The target is the copper chaperone PCu(A)C from Sphingomonadaceae: MRGLLMMMAPMMCSAAMLSGCLKAETVETEDPWIRLPAVPGRPASGYFRMHGAAKDAVLINVAADLAVRTEMHESMKGPGGMMTMTPLTRVAVPARGDVVFAPGGRHLMLFGLNPALKPGDATILTFTFSDGSRMQRKAWAIAAGDPAPK

The starting binder is a nanobody of 123 residues: DVQLVESGGGLVQPGGSLRLSCAASGRTFSLSIMGWFRQAPGKEREFIGAIVLSDGSTYYALSEKGRFTISRDNSKNTLYLQMNSLRPEDTAVYYCAAVGDDGFFNLDPIDYWGQGTLVTVSS

Here is the predicted structure of the unmutated complex.
Amino acid sequence: MRGLLMMMAPMMCSAAMLSGCLKAETVETEDPWIRLPAVPGRPASGYFRMHGAAKDAVLINVAADLAVRTEMHESMKGPGGMMTMTPLTRVAVPARGDVVFAPGGRHLMLFGLNPALKPGDATILTFTFSDGSRMQRKAWAIAAGDPAPK
Amino acid sequence: DVQLVESGGGLVQPGGSLRLSCAASGRTFSLSIMGWFRQAPGKEREFIGAIVLSDGSTYYALSEKGRFTISRDNSKNTLYLQMNSLRPEDTAVYYCAAVGDDGFFNLDPIDYWGQGTLVTVSS
Repeated sequence: MRGLLMMMAPMMCSAAMLSGCLKAETVETEDPWIRLPAVPGRPASGYFRMHGAAKDAVLINVAADLAVRTEMHESMKGPGGMMTMTPLTRVAVPARGDVVFAPGGRHLMLFGLNPALKPGDATILTFTFSDGSRMQRKAWAIAAGDPAPK
Repeated sequence: DVQLVESGGGLVQPGGSLRLSCAASGRTFSLSIMGWFRQAPGKEREFIGAIVLSDGSTYYALSEKGRFTISRDNSKNTLYLQMNSLRPEDTAVYYCAAVGDDGFFNLDPIDYWGQGTLVTVSS
């Protein structure tokens, strides 16, 4: 009796409302990825999309298991089209809102990346929020010259 | 600070060759890697190749290997891109780029960009 009711409700939700059914009561992170450096020993760049849960959150750190250090940054065009980069120590994640780390905008810098990490391999990212909560996601690597995913 | 100026772009027929130059001036002693990117109309800017200024090591995007060669003069103030066997799909604005010791060398972030030089491959 209990298994039959539970199977019907979850299956209908999963099949009919992909984006809505993936909306959880915790922060969600979509398909993070990293771009390997063109020159060995230089930083890699990292990207992801994050969807806020029921209440506002603040992302305060991202770490990678295969990197020595990670920083969050934002690239902005200044006067005359010059690119500037600003470190980010806190990133607001509005309730039910999207936060995007994408080329040309916000990004991770991954320093001291393990040189054994090759295109198609993954590192584990750990996201830390101001309330002390954490989550982990795999981020797959692409070569410096590969087109961005999606 | 540092200024990068590309030159040598122009119109070339398919199968032809072209050599681009990038002159660096200003505080060039702070640079550690230089290289080339390009951006075709309606596409993302893409990496071509890079050279490490301290030892001359070169690194190329897999898709560009064999047709394009990066070199520099002995003074390390001018970077070259030799492009051979050009195709219409190589039509793009070509950008010189540079970073210091702590910088990336992938699309974002780059410390210094040139203004770009247009290469058109058309019959």

The site on the target combines strands and loops. It takes in the stretch from Arg35 to Tyr47, a methionine-rich segment around Met83, a strand bearing His107 and Met109, and the loop from Ala144 to Ala148. Residues are numbered sequentially along each chain, not by an antibody convention. All structures and binding outcomes here are computed, and none comes from an assay.

## Mutant 1: position 109

Pro109→His alters CDR3 of the starting binder, which has no reliably modelled placement on the target. The predicted effect on binding is strongly favorable, and the mutant becomes the working design. His109 hydrogen-bonds to target Tyr47 and rests against target His107. The gain may reflect the new polar side chain, release of proline's backbone constraint, or both.

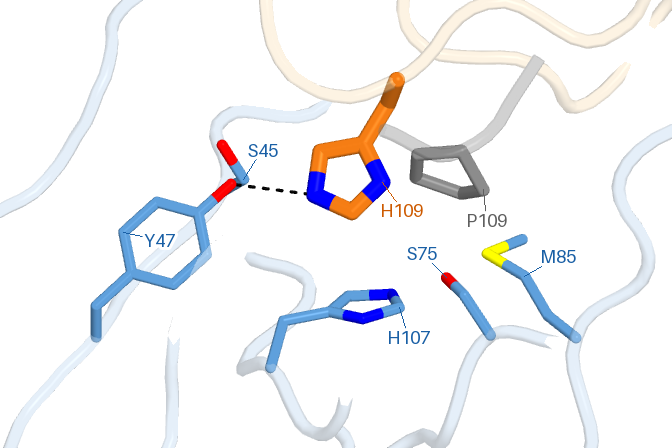
Pro109→His near target Tyr47 and His107, with the old side chain gray, the new one orange and target residues blue. Each close-up shows one of several predicted models, with close polar atoms joined by dashes; the text follows the consensus of the predictions, so the two can differ.

## Mutant 2: positions 32 and 101

Ser32→Gln in CDR1 accompanies Asp101→Lys in CDR3. The serine hydrogen-bonds to target Arg42, which the aspartate only grazes. The pair is best called neutral for predicted binding and is not kept. Gln32 preserves the hydrogen bond, and Lys101 remains peripheral, which may explain why the charge reversal is tolerated.

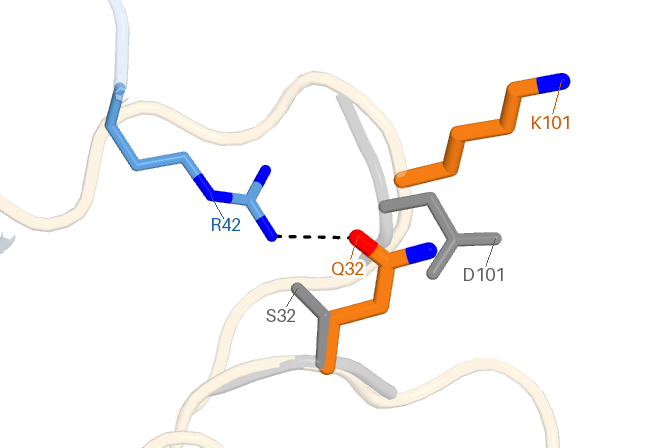
Ser32→Gln and Asp101→Lys beside target Arg42.

## Mutant 3: positions 104 and 112

Phe104→Lys and Tyr112→Lys replace two CDR3 rings. The phenylalanine lies against target Pro43, Ala44, Ser45, Met85, His107 and Met109, and the tyrosine against target Met82. Affinity is estimated to be far below that of the working design, which stands. No dependable binding mode remains. Placing charges against largely nonpolar surfaces is probably costly, although the two effects cannot be separated.

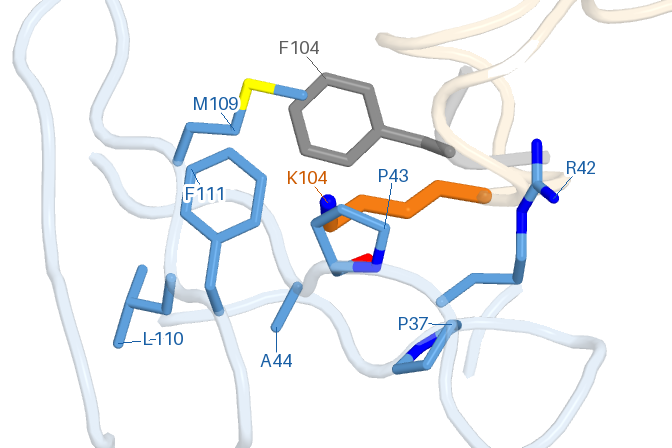
Phe104→Lys, laid onto the earlier design's pose, near target Arg42, Pro43 and Met109.

## Mutant 4: positions 53, 104 and 107

Leu53→Trp in CDR2 joins Phe104→Gly and Leu107→Ala in CDR3. Leu53 has no lasting contact, and Phe104 covers the target patch around Pro43 and Met109. Leu107 leans on target Arg35 and shares a backbone hydrogen bond with target Ala144. Together the substitutions are expected to raise affinity greatly, and all three are carried forward.

Neither Trp53 nor Ala107 holds a contact, and binder Gly104 only brushes the target, so the gain seems to arise from rearrangement. Binder His109 now occupies much of the vacated patch, while binder Asp108 leaves target Arg35 for target Tyr47. In the framework, Glu44 bonds to the backbone of target Ala148, and Phe47 meets target Ala144 and Gly145. These contacts apparently outweigh those lost by binder Phe105 and Asn106, but no single substitution can take the credit.

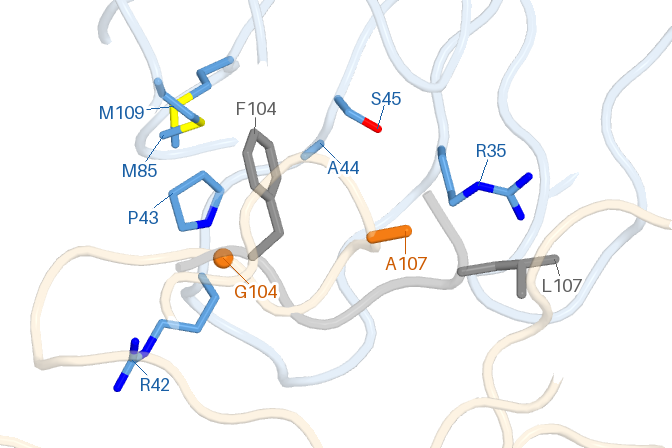
Phe104→Gly and Leu107→Ala with target Arg35, Pro43 and Met109.

## Mutant 5: positions 33 and 100

Ile33→Ala shortens a CDR1 side chain that sits against target Val39 and Arg42. Gly100→Asp changes a CDR3 residue whose backbone hydrogen-bonds to the same arginine. The modelled interface is much less stable, and the pair is dropped. Ala33 scarcely reaches the arginine, and Asp100 has no persistent contact. Lost packing, the lost hydrogen bond or both could be responsible.

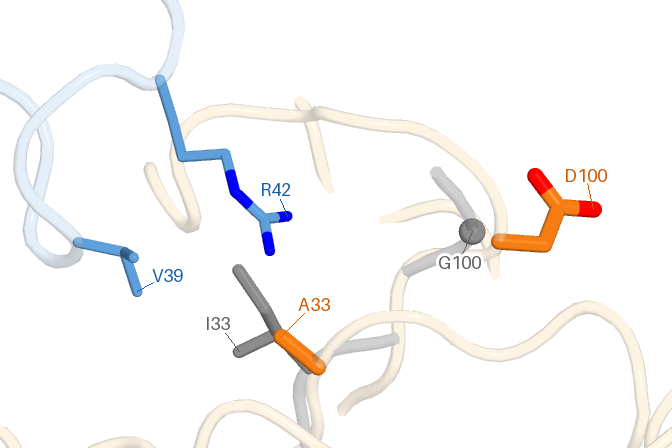
Ile33→Ala and Gly100→Asp near target Val39 and Arg42.

## Mutant 6: positions 100, 101 and 105

Gly100→Phe, Asp101→Pro and Phe105→Val all fall in CDR3. The first two positions now bond through their backbones to target Arg42, while Phe105 skims target Ala38. If tested, this mutant is predicted to finish far behind the working design, so it is set aside. Val105 gains packing against target Ala38 and Val39, but both backbone bonds disappear, and binder Trp113 loses its packing with target Met83. Removing a glycine and adding a proline may distort the loop.

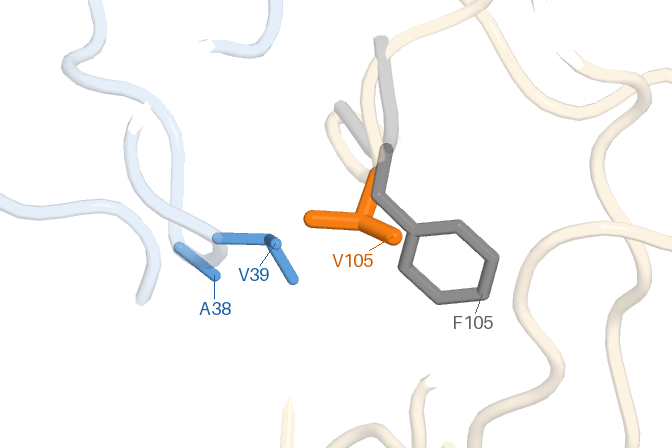
Phe105→Val beside target Ala38 and Val39.

## Mutant 7: position 108

Asp108→Lys reverses a charge in CDR3. The aspartate hydrogen-bonds to target Tyr47 and the backbone of target Gly104, and nestles against target Pro103 and His107. Its own backbone bonds to target Ser75. The computed effect is strongly unfavorable, and Asp108 stays. The mutant has no well-defined placement, probably because a long, positive hydrogen-bond donor cannot stand in for a compact acceptor.

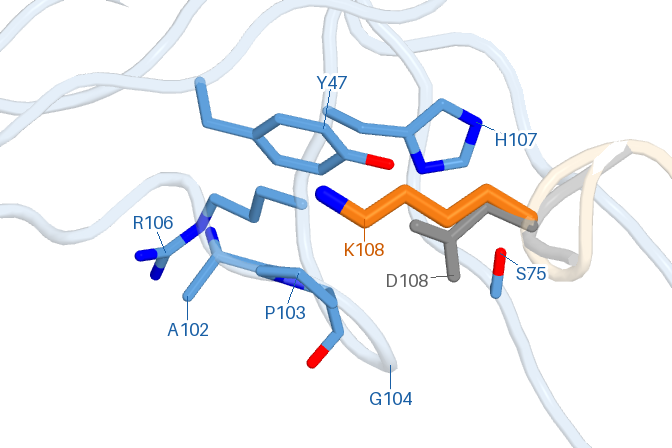
Asp108→Lys, laid onto the earlier design's pose, among target Tyr47, Ser75 and His107.

## Mutant 8: positions 52 and 109

Val52→Leu lengthens a CDR2 residue that just reaches target Val39. His109→Gln replaces the ring lying against target Pro43, Ala44, Ser45 and Met109. The pair counts as a winner for predicted binding, and both substitutions enter the working design.

Leu52 now packs against target Val39. Gln109 keeps contact with target Met109 and hydrogen-bonds to the backbone of target Pro43 and Ala44. Binder Asn106 gains bonds to the backbone of target Leu36 and Ala38, although binder Gly100 loses its bond to target Arg42. Closer nonpolar packing and a flexible amide suited to exposed backbone may both contribute.

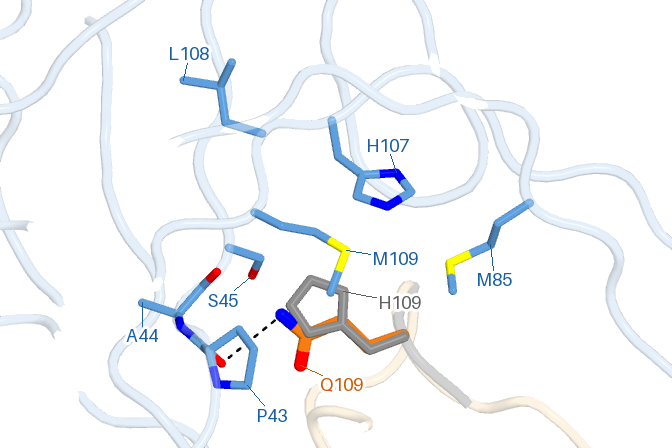
His109→Gln with target Pro43, Ala44 and Met109.

## Mutant 9: position 108

Asp108→Val puts a small, branched hydrocarbon in place of the carboxylate that bonds to target Tyr47 and Gly104. Estimated affinity is far lower than that of the working design, which is retained. Val108 keeps only packing against target His107, and binder Asn106 loses its bonds to the target backbone. The aspartate therefore seems both to grip the target and to position the neighboring loop.

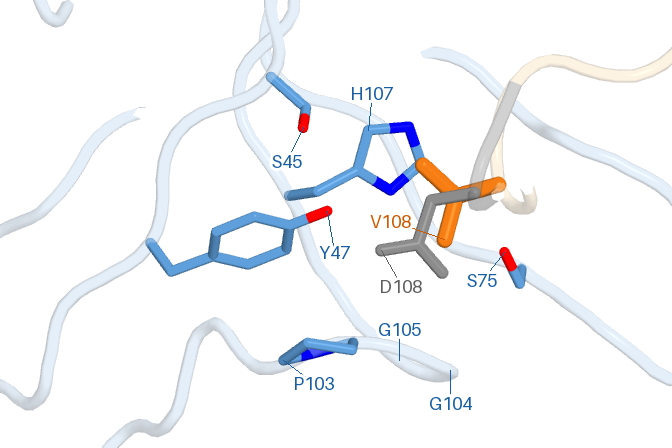
Asp108→Val near target Tyr47, Pro103 and His107.

## Mutant 10: positions 52, 106 and 109

Leu52→Val, Asn106→Ser and Gln109→Trp are made together. Leu52 touches target Val39, and Gln109 bonds to target Pro43 and Ala44. Asn106 bonds to target Ser45 and the backbone of target Arg35, Leu36 and Ala38. The combination is expected to lower affinity sharply and is discarded.

Val52 still meets target Val39. Ser106 lies against target Arg35 and Ala144, and Trp109 against target Pro43, Met85 and Met109, but neither makes the amides' hydrogen bonds. Framework contacts with target Ala144 and Ala148 also go. New backbone bonds from binder Phe105 and Ala107 apparently cannot compensate.

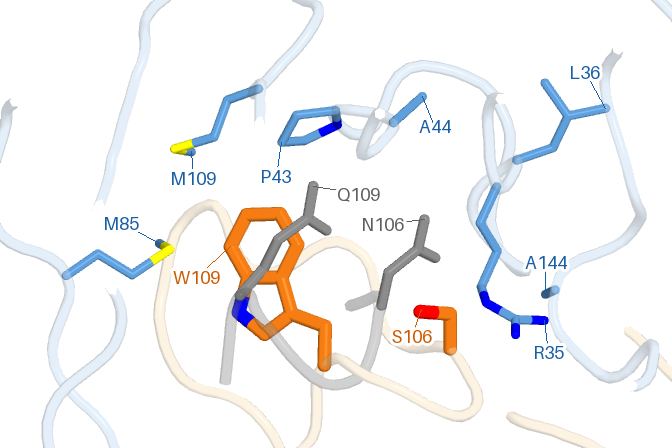
Asn106→Ser and Gln109→Trp with target Arg35, Leu36, Pro43 and Met109.

## Mutant 11: position 109

Gln109→Lys exchanges the amide bonded to target Pro43 and Ala44 for a charged amine. The interface is predicted to be far less stable, so glutamine remains. The model no longer settles on a bound arrangement. Lysine can donate hydrogen bonds, but its extra reach and its charge probably fit poorly beside target Met109.

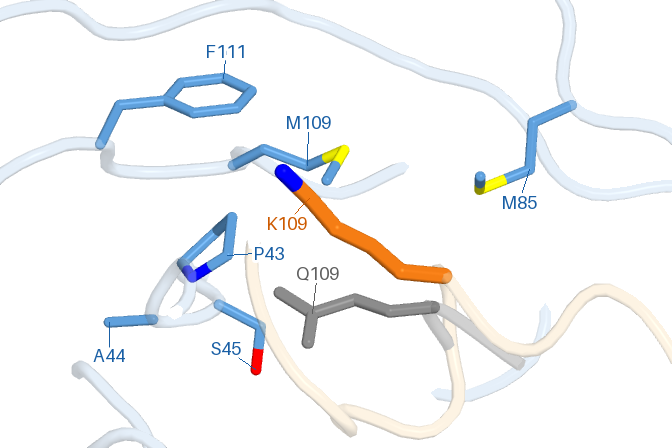
Gln109→Lys, laid onto the earlier design's pose, near target Pro43, Ala44 and Met109.

## Mutant 12: positions 102, 108 and 109

Asp102→Ser changes a CDR3 residue in glancing contact with target Arg42 and Pro43. Asp108→Leu and Gln109→Thr replace the partners of target Tyr47 and the target's Pro43–Ala44 backbone, respectively. In a test, the mutant would be expected to trail the working design by a wide margin, and it is not adopted. No trustworthy bound structure emerges. Leucine's side chain cannot hydrogen-bond and threonine's may be too short, so two polar anchors could be lost at once.

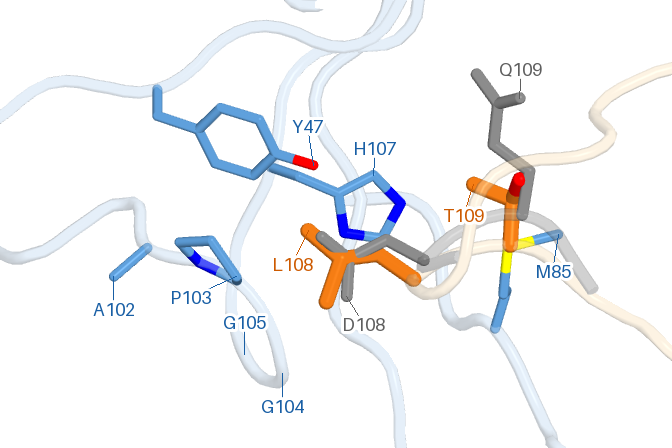
Asp108→Leu and Gln109→Thr, laid onto the earlier design's pose, near target Tyr47, Met85 and His107.

## Mutant 13: position 59

Tyr59→Ile replaces a CDR2 ring resting on target Val39 and Pro40. The substitution has essentially no effect on predicted binding, and the working design keeps tyrosine. Ile59 covers the same residues, and binder Phe105 gains contact with target Val39. This spot appears to need nonpolar surface more than an aromatic ring or hydroxyl.

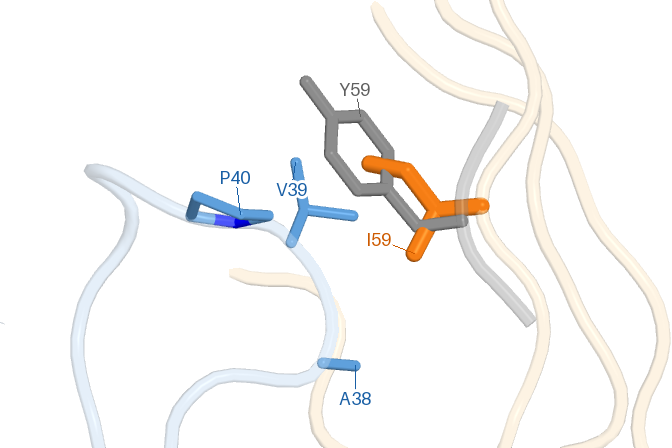
Tyr59→Ile beside target Ala38, Val39 and Pro40.

## Mutant 14: positions 50 and 104

Ala50→Ser in CDR2 accompanies Gly104→Met in CDR3. The alanine lightly touches target Val39, and the glycine brushes target Arg42 and Pro43. The pair is a heavy loser for predicted binding and is left behind. With no reliable placement, contacts cannot explain the result. One possibility is that methionine crowds the patch now used by binder Gln109, though the serine may also matter.

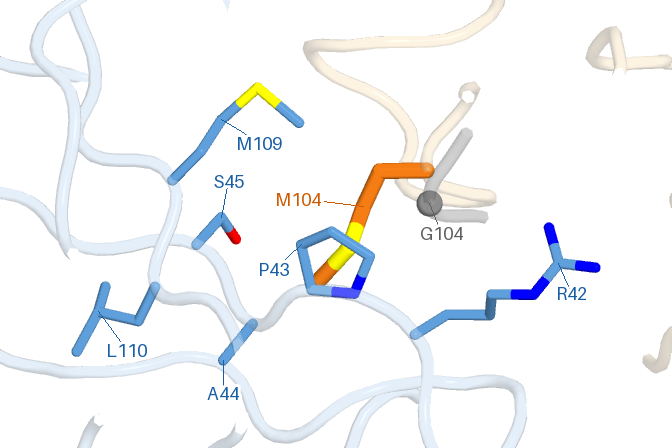
Gly104→Met, laid onto the earlier design's pose, near target Pro43, Ala44 and Met109.

## Mutant 15: positions 59, 104 and 109

Tyr59→Val trims the side chain covering target Val39 and Pro40. Gly104→Ala and Gln109→Tyr enlarge residues that respectively graze and hydrogen-bond to target Pro43. This mutant's affinity is estimated to be much lower than the working design's, and nothing is kept.

Val59 and Ala104 make only marginal contacts, while Tyr109 lies against target Met85 without glutamine's bonds. Binder Glu44 and Phe47 lose contacts with target Ala148 and Ala144, and binder Asn106 loses its bond to target Leu36. The cost is plausibly spread across these sites.

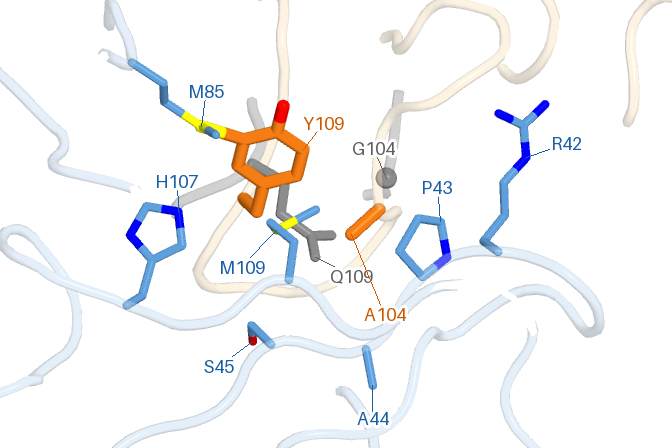
Gln109→Tyr and Gly104→Ala with target Pro43, Met85 and Met109.

## Mutant 16: positions 102, 108 and 111

Asp102→Leu, Asp108→Glu and Asp111→Thr replace three CDR3 aspartates. The first skims target Arg42 and Pro43, the second bonds to target Tyr47, Ser75 and Gly104, and the third pairs backbone to backbone with target Met83. The set is expected to reduce affinity greatly and is rejected.

The contacts explain little. All three new residues keep the old interactions, Thr111 adds packing against target Met82, and the evident loss is the bond from binder Glu44 to target Ala148. Strain from the longer glutamate or the removal of two negative charges might contribute.

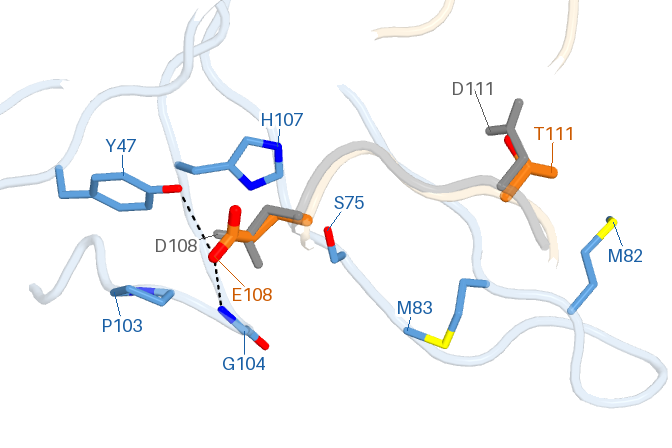
Asp108→Glu and Asp111→Thr with target Tyr47, Met82, Met83 and His107.

## Mutant 17: position 109

Gln109→Trp, now made alone, puts a large ring where the amide bonds to target Pro43 and Ala44. The resulting interface is modelled as much less stable, and the working design is unchanged. Trp109 contacts target Pro43, Met85, Met109 and Phe111, and binder Gly100 regains its bond to target Arg42. However, glutamine's bonds vanish, as do those from binder Asn106 to target Arg35 and Leu36. Added packing seems a poor exchange for this polar network.

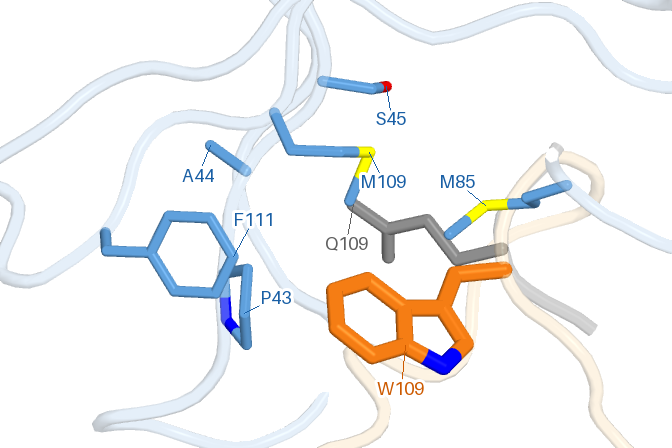
Gln109→Trp among target Pro43, Met85, Met109 and Phe111.

## Mutant 18: positions 104 and 109

Gly104→Phe restores the original ring where glycine grazes target Arg42 and Pro43. Gln109→Phe replaces the amide bonded to the adjoining target backbone. Were it tested, the mutant is predicted to fall far behind the working design, so it is not retained.

The binder shifts, with Phe104 covering the patch around target Pro43 and Phe109 meeting target Ser45, Met85 and His107. Binder Leu62 reaches target Pro119, but framework contacts with target Ala144 and Ala148 are lost. The rings probably favor a different seating that sacrifices the amide's hydrogen bonds.

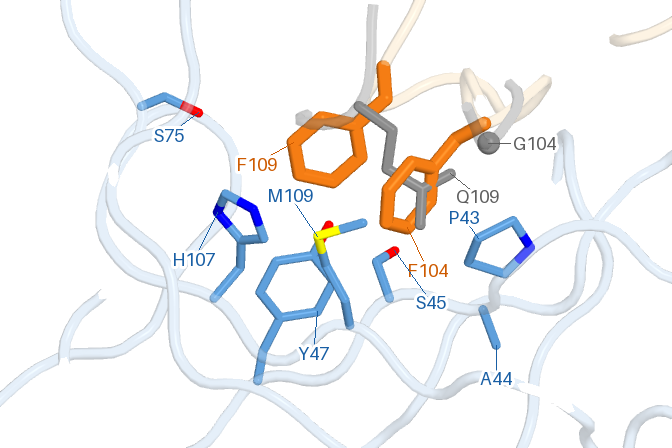
Gln109→Phe and Gly104→Phe with target Pro43, Ser45, His107 and Met109.

## The resulting design

The best design overall is mutant 8, whose predicted binding is far better than that of the starting nanobody and whose interface is modelled with confidence. It carries Val52→Leu, Leu53→Trp, Phe104→Gly, Leu107→Ala and Pro109→Gln.

Its sequence is: DVQLVESGGGLVQPGGSLRLSCAASGRTFSLSIMGWFRQAPGKEREFIGAILWSDGSTYYALSEKGRFTISRDNSKNTLYLQMNSLRPEDTAVYYCAAVGDDGGFNADQIDYWGQGTLVTVSS

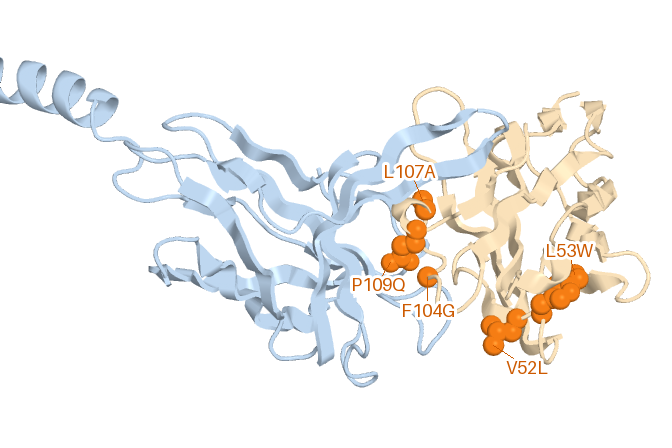
The whole final complex, with the target pale blue, the binder pale orange and side chains that differ from the start as orange spheres.

## What the target asks of a binder

The predictions favor a CDR3 with precisely placed polar groups. Binder Asp108 engages target Tyr47 and Gly104, while the amides of binder Gln109 and Asn106 bond to the target backbone between Arg35 and Ala44. Single substitutions support Asp108 and Gln109, whereas the case for Asn106 is indirect.

Around this center, the favored design places nonpolar side chains at binder positions 33, 52 and 59 against target Val39, with tyrosine or isoleucine serving at 59. Binder Ser32 and Gly103 bond to target Arg42. Binder residues 111 to 113 run along target Gly81 to Met83, framework Glu44 forms a salt bridge with target Arg35, and framework Phe47 covers target Ala38 and Ala144.

The predictions disfavor lysine or valine at binder position 108, and lysine or a large ring at 109. They also suggest keeping the binder's glycines at 100 and 104, although these are changed only alongside other residues. At this site, preserving the loop's hydrogen bonds is predicted to serve better than adding hydrophobic bulk.